A nanobody against an Oscillibacter LPD16 protein, swap by swap

The starting design was a nanobody directed at an LPD16 domain-containing protein from an uncultured Oscillibacter species, or possibly one domain of it. Every structure here was predicted, and every change in binding was judged by computation rather than measured.

Target: AEQAAWKIGWNAYLAVECGAGHWDYHLYDEKFNETKSGELEVVGCSINEVRDMVLFENKLERRSMTPTDHGMLMEKAAMREQEAQAEKRESVLGQLSALKSGQKDKPSPAPEKKHREESR

Starting nanobody: QVQLVETGGGLVQAGGSLRLSCAASGNISGIYAMGWFRQAPGKQRELVAAINDEGYIRYADSVKGRFTISRDNTKGSVYLQMNSLKPEDTAVYYCAAIVVLSPNRSRLYWGRGTQVTVSS

Here is the predicted structure of the unmutated complex.
Amino acid sequence: AEQAAWKIGWNAYLAVECGAGHWDYHLYDEKFNETKSGELEVVGCSINEVRDMVLFENKLERRSMTPTDHGMLMEKAAMREQEAQAEKRESVLGQLSALKSGQKDKPSPAPEKKHREESR
Amino acid sequence: QVQLVETGGGLVQAGGSLRLSCAASGNISGIYAMGWFRQAPGKQRELVAAINDEGYIRYADSVKGRFTISRDNTKGSVYLQMNSLKPEDTAVYYCAAIVVLSPNRSRLYWGRGTQVTVSS
């Protein structure tokens, strides 16, 4: 399946993949946390046109973009996701330990990512 | 369903001006963004300009300062004022519209295109 990825300036990555009847895309921050994903349904588009529309929708400038390896980006993103899940499990275990010792603490949600503002 | 009809193309001498119009019809209430792409003979179609429903605008570097995109406040029409035209601007110009189907799903519609020819 057709796919590609780009580094956008210093602070973002974009991955695009062709699916059945649509294109899938994923945006990541500089530490490979996923910040947004979605689908674009279209007939007769090239991957570069899809890229450009996703960049437009997310107010990301094309001129600061450089190609990067799609597979390596997805691997780094997967590794980051595994780290985030492990951090969440450790936090839950720490909260359970505090409850056993008589300390009260509210479970914390996973760290909140700052959502990049999108044009609508 | 959204239908897009472009008008305003034609033949013009280098240095001249043209104004393209695109009228959307059908179920236009969901249109989030509209824009213009162009395709020169033997080249891939490229984004020229786009505008969203918040007034955010993007231009290709090659047309900045010469082309101006604008949108009817009722969101049914988009316009491209093309000044200081060069032979390199010769292409079929396509209107495009993005409709948001759900928070993570969009669909892109194309017009049939209008020919712009800039003679030297």

Residues are numbered sequentially along each chain, not by an antibody scheme. The nanobody's CDR3 ran alongside a target strand, with N104, S106 and L108 making backbone hydrogen bonds to target E39 and E41, and R105 forming a salt bridge with E41. On a neighboring target helix, binder F37 and I98 covered M53, while framework R45 paired with E49. The CDR2 residues A50, N52, Y56 and R58 gathered around target F56, and Y32 of CDR1 lay against the target's tail.

Each swap was made in the nanobody, on the best design up to that point, called the template.

Mutant 1. S106H, in CDR3, brought a large predicted loss. The serine had made backbone hydrogen bonds with target E39 and E41, but with histidine the nanobody could not be placed reliably. Histidine can offer the same backbone groups, so the failure had no evident explanation in the contacts.

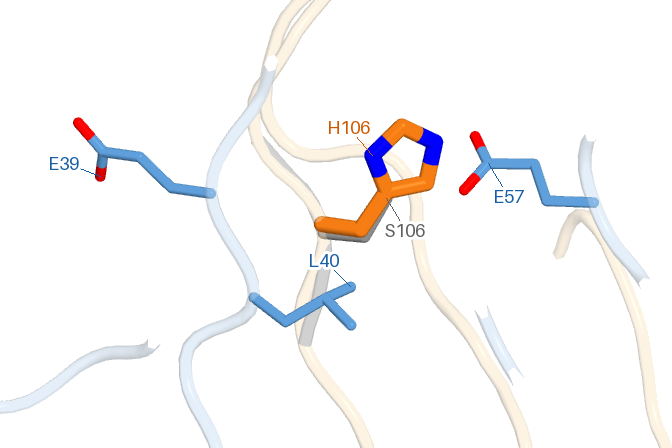
S106H is shown near target E39, L40 and E57, with the old side chain gray, the new one orange and target residues blue. In every panel, a dashed line is a polar contact in that particular model; a bond that most other predictions lack is treated as absent in the text.

Mutant 2. With Y56S, in CDR2, computed binding went down sharply. The tyrosine had rested against target F56 and K59, and the mutant gave no trustworthy arrangement of the complex. Serine was probably too small to replace a ring covering both a phenylalanine and the aliphatic stem of a lysine.

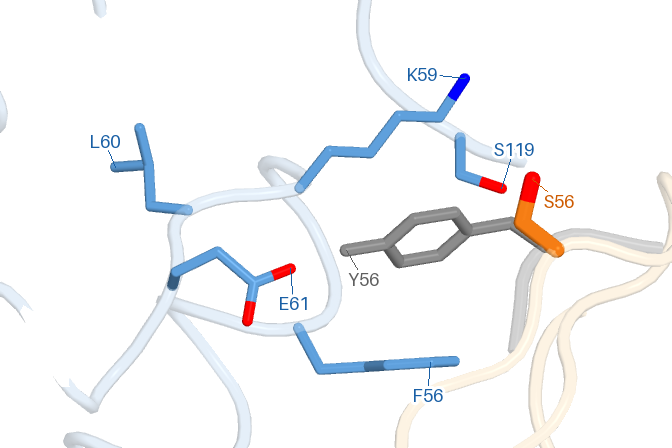
Y56S is laid onto the earlier pose, near target F56, K59 and L60.

Mutant 3. Y56R came out far behind in the prediction. Again the docking became uncertain. Arginine restored bulk, but a flexible, positive side chain was plausibly a poor substitute for a ring against target F56, especially beside the positive K59.

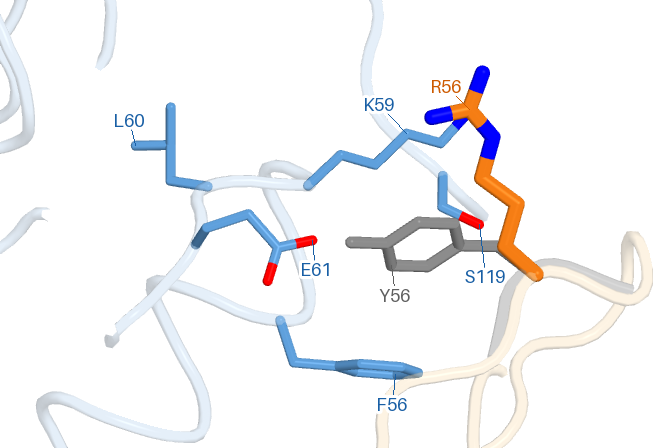
Y56R is overlaid on the earlier pose, beside target F56, K59 and E61.

Mutant 4. R107Y, in CDR3, was computed to be strongly unfavorable. The arginine had lain against target E41, and no dependable binding mode emerged without it. Although it had formed no salt bridge, its long, positive side chain may have suited this acidic strand better than a neutral ring.

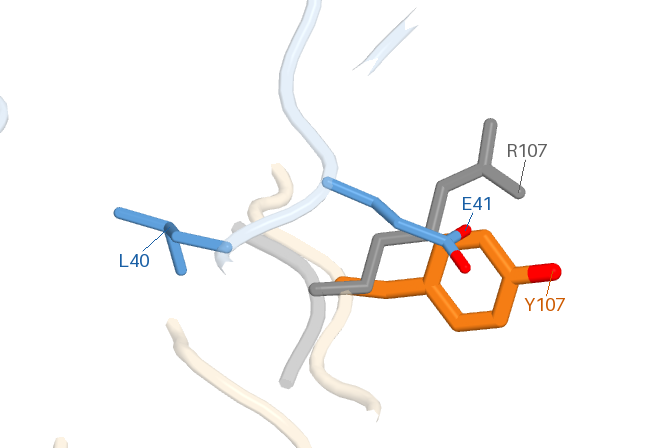
R107Y is placed on the earlier pose, with target L40 and E41.

Mutant 5. S106Y was predicted to weaken binding greatly. As with histidine, the model could not settle on a complex, leaving the backbone pairing with target E39 and E41 in doubt. This template seemed to accommodate a ring poorly here, though no specific clash was established.

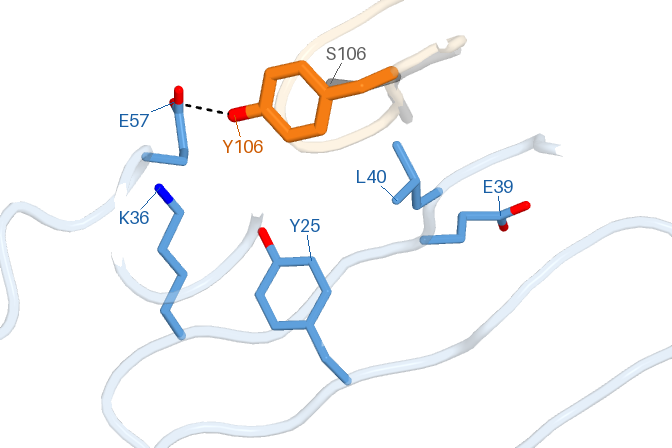
S106Y appears among target Y25, K36, E39, L40 and E57.

Mutant 6. Y32S, in CDR1, gave a predicted gain and became the template. The tyrosine had leaned on S119 and R120 at the very end of the target, whereas the serine only grazed E57 on the helix. Contact with a possibly mobile tail may have been worth little, but the contacts alone did not account for the gain.

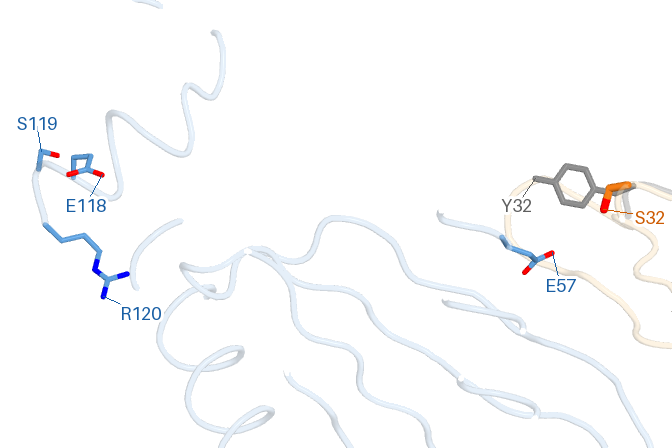
Y32S is shown with target E57, S119 and R120.

Mutant 7. Computed binding went up with A33S, next door in CDR1, and the swap was carried forward. Alanine had scarcely reached target F56, while serine sat against it and hydrogen-bonded to E57. Elsewhere, binder W110 gained a hydrogen bond to the backbone of target G44, and binder D61 lost a salt bridge with target R63. The likely benefit was a hydroxyl that satisfied the glutamate while adding little bulk.

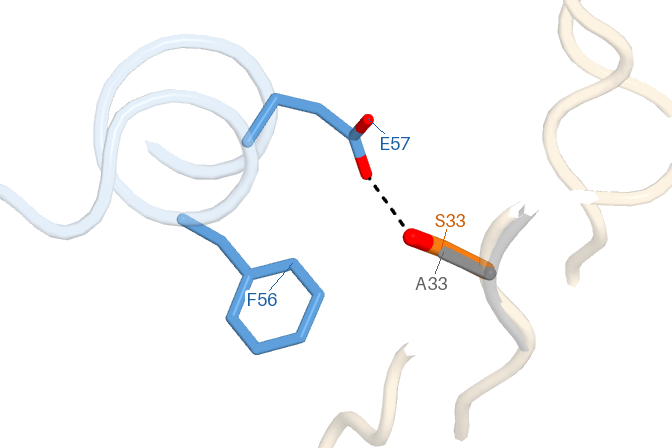
A33S is seen beside target F56 and E57.

Mutant 8. L101N, in CDR3, left computed binding about level, and the template stayed. Leucine had only brushed target E41, and asparagine made no consistent contact. The position appeared peripheral enough to accept either a nonpolar or a polar side chain.

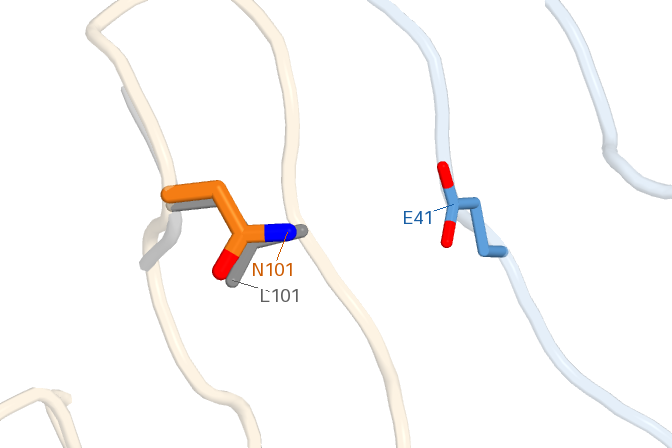
L101N is shown near target E41.

Mutant 9. I98F, in CDR3, made no appreciable difference to the prediction and was not kept. Phenylalanine preserved the isoleucine's contacts with target M53 and E57 and also reached L40, while binder S32 picked up a hydrogen bond to E57. There was evidently room for a ring, but the extra contact brought no net benefit.

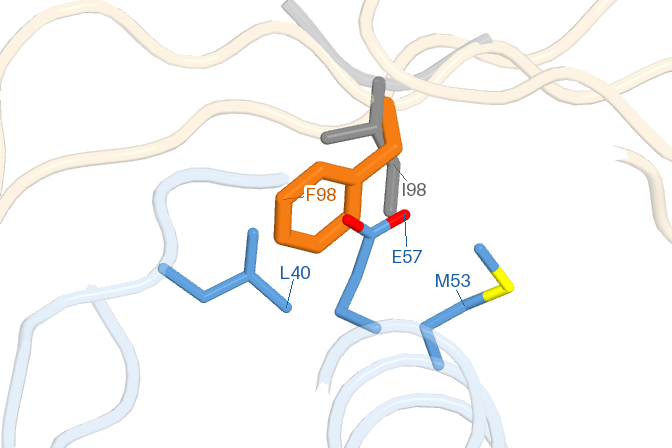
I98F is drawn with target L40, M53 and E57.

Mutant 10. S106H, now on the template with serines at 32 and 33, was computed to be neutral and was set aside. Histidine retained the backbone hydrogen bonds to target E39 and E41. The same swap had been very costly in mutant 1, so its effect depended on background; perhaps the CDR1 swaps had steadied the pose.

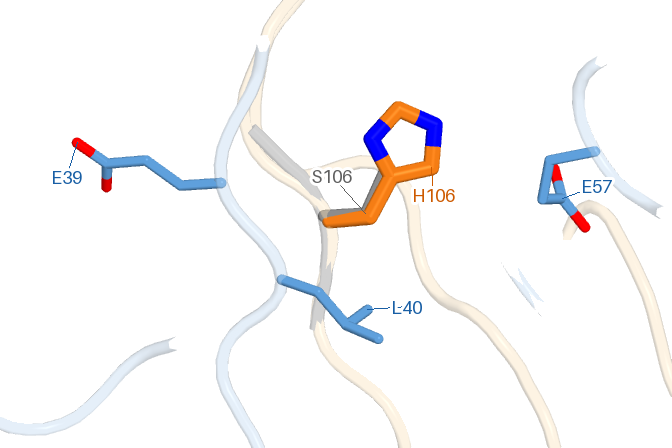
S106H is shown with target E39, L40 and E57.

Mutant 11. I98T came out roughly even in the prediction, leaving the template unchanged. The smaller threonine made only glancing contact with target M53 and E57, where isoleucine had fitted closely. Together with the phenylalanine result, this suggested that size at 98 mattered little on this template.

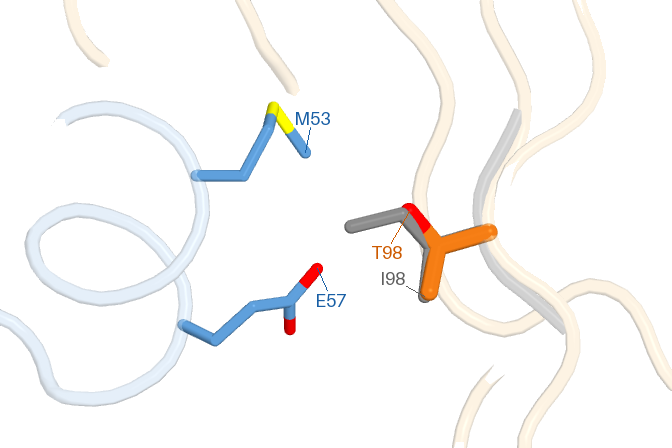
I98T sits next to target M53 and E57.

Mutant 12. S32F, I98T and S106H together were predicted to strengthen binding, and all three entered the template. Binder F32 pressed against target E57, which serine had only grazed. T98 lay against target M53 and E57 and hydrogen-bonded to the latter, while H106 added its own hydrogen bond to E57 and kept the strand pairing. Binder S33 and L101 drew closer to target E57 and E41, respectively, but binder E54 lost its salt bridge with target K59. The swaps may have cooperated in enclosing the glutamate. Two had been neutral alone and S32F was never isolated, so none could take the credit.

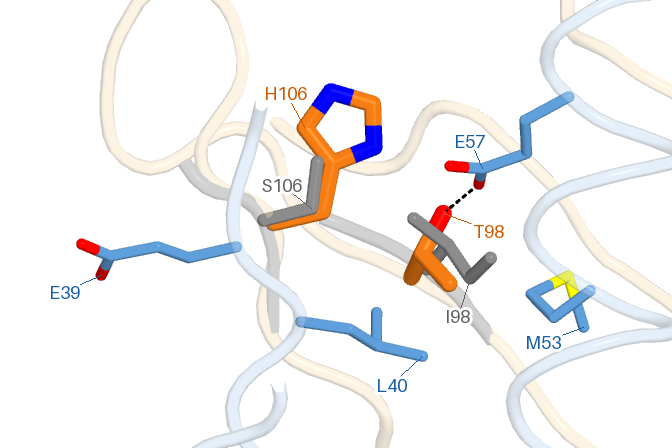
The S106H and I98T swaps are shown with target E39, L40, M53 and E57.

Mutant 13. Y56I and R58N in CDR2, with L108I in CDR3, produced a large predicted loss. No credible complex was obtained. In the template, Y56 and R58 had flanked target F56, R58 had hydrogen-bonded to the backbone of target L60, and L108 had covered target L40 and V42 while pairing with E41. The earlier losses at 56 made Y56I a suspect, but the three effects could not be separated.

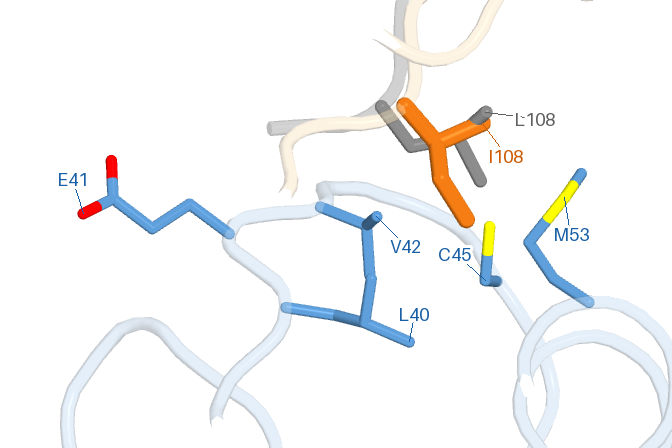
The L108I swap is shown among target L40, V42 and M53.

Mutant 14. S33D was computed to be highly unfavorable. The pose shifted, and the aspartate left target F56 and E57 for target L96 and S97. Binder F32 lost target E57, T98 lost M53, and R45 lost its hydrogen bond to G44. Replacing a hydrogen-bond donor with a negative charge beside a glutamate probably drove the rearrangement.

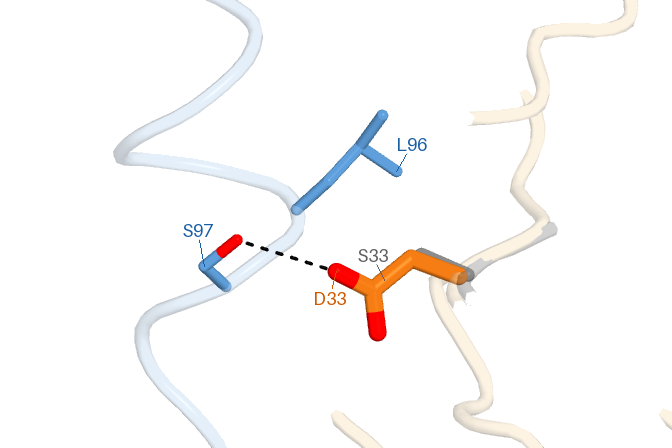
S33D is shown with target L96 and S97, the old binder laid onto the new pose.

Mutant 15. S33G, R58Q and H106G together fell far behind in the prediction. Q58 kept the arginine's contacts with target F56 and L60, and G106 kept the backbone pairing. However, G33 was nearly out of reach of F56, binder T98 came away from the helix, and positions 33, 98 and 106 all lost their hydrogen bonds to target E57. New contacts from binder E54 to target K59 and from L108 to M53 did not compensate. Dismantling the network around E57 was a plausible cause, though no single swap could be blamed.

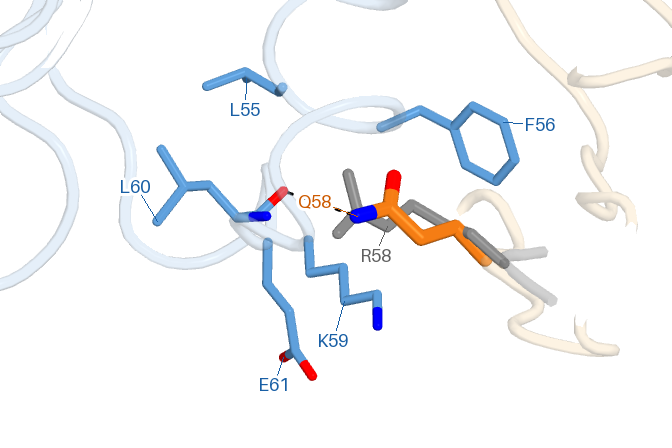
The R58Q swap is drawn with target F56, K59 and L60.

Mutant 16. Computed binding went down steeply with R107N. The shorter asparagine only skimmed target L40 and E41, where arginine had lain along E41. Binder T98 and L101 lost contact with target M53 and E41, respectively, although R105 gained a salt bridge with E39. With tyrosine also a poor replacement, arginine's combination of reach and charge seemed important.

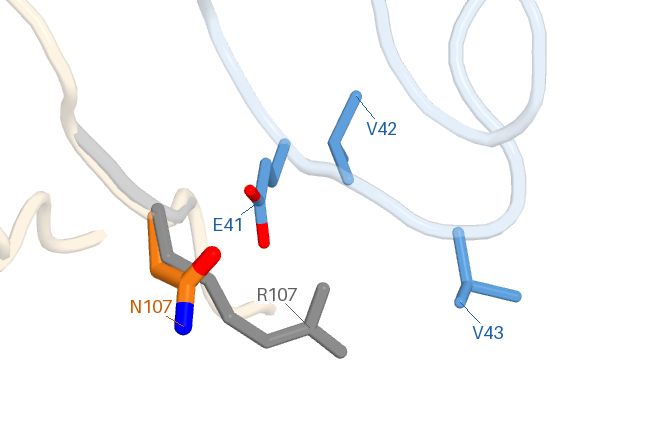
R107N is shown near target E41, V42 and V43.

Mutant 17. Y56E was predicted to weaken binding substantially. The glutamate formed a salt bridge with target K59, as did binder E54, and R105 settled against target E41. But position 56 no longer touched target F56, and binder Q44 lost a hydrogen bond to target N48. Charge pairing apparently could not replace the ring's packing, consistent with every other swap there.

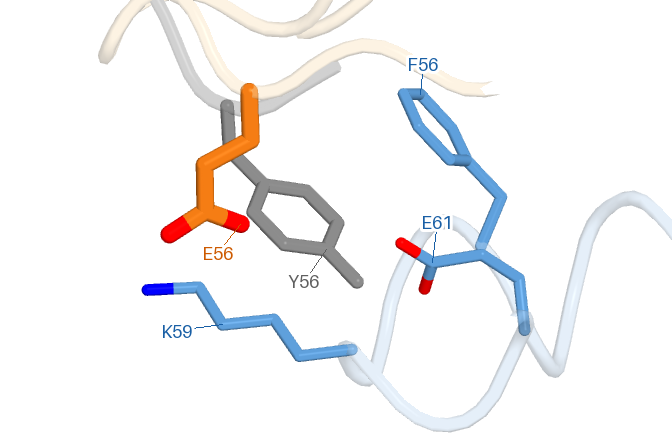
Y56E is shown with target F56, K59 and E61.

The best design was mutant 12, which differed from the start by Y32F, A33S, I98T and S106H. It came out far ahead of the starting nanobody in the prediction, with a confidently modelled interface.

Final nanobody: QVQLVETGGGLVQAGGSLRLSCAASGNISGIFSMGWFRQAPGKQRELVAAINDEGYIRYADSVKGRFTISRDNTKGSVYLQMNSLKPEDTAVYYCAATVVLSPNRHRLYWGRGTQVTVSS

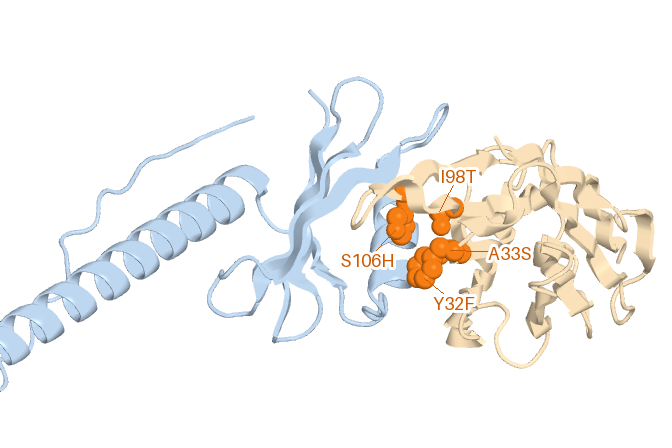
The whole final complex is shown with the target pale blue, the nanobody pale orange and the changed side chains as orange spheres.

Against this target, the predictions favored a binder that held both the strand and the helix. Along the strand, CDR3 positions 104, 106 and 108 supplied backbone pairing with target E39 and E41, and arginine was preferred at 107. Around target F56, the clearest requirement was tyrosine at binder position 56, which outperformed small, positive and negative replacements. Target E57 was best served by a small hydroxyl at 33, accompanied in the best design by hydrogen-bonding T98 and H106 and a phenylalanine at 32. Binder F37, R45 and W110 met target M53, E49 and C45 but were never varied, and position 101 appeared tolerant.

The predictions argued against an acid at 33, against giving up the ring at 56 or the arginine at 107, and against stripping away the partners of target E57. A ring at 106 called for caution, since histidine was accepted only after CDR1 had changed.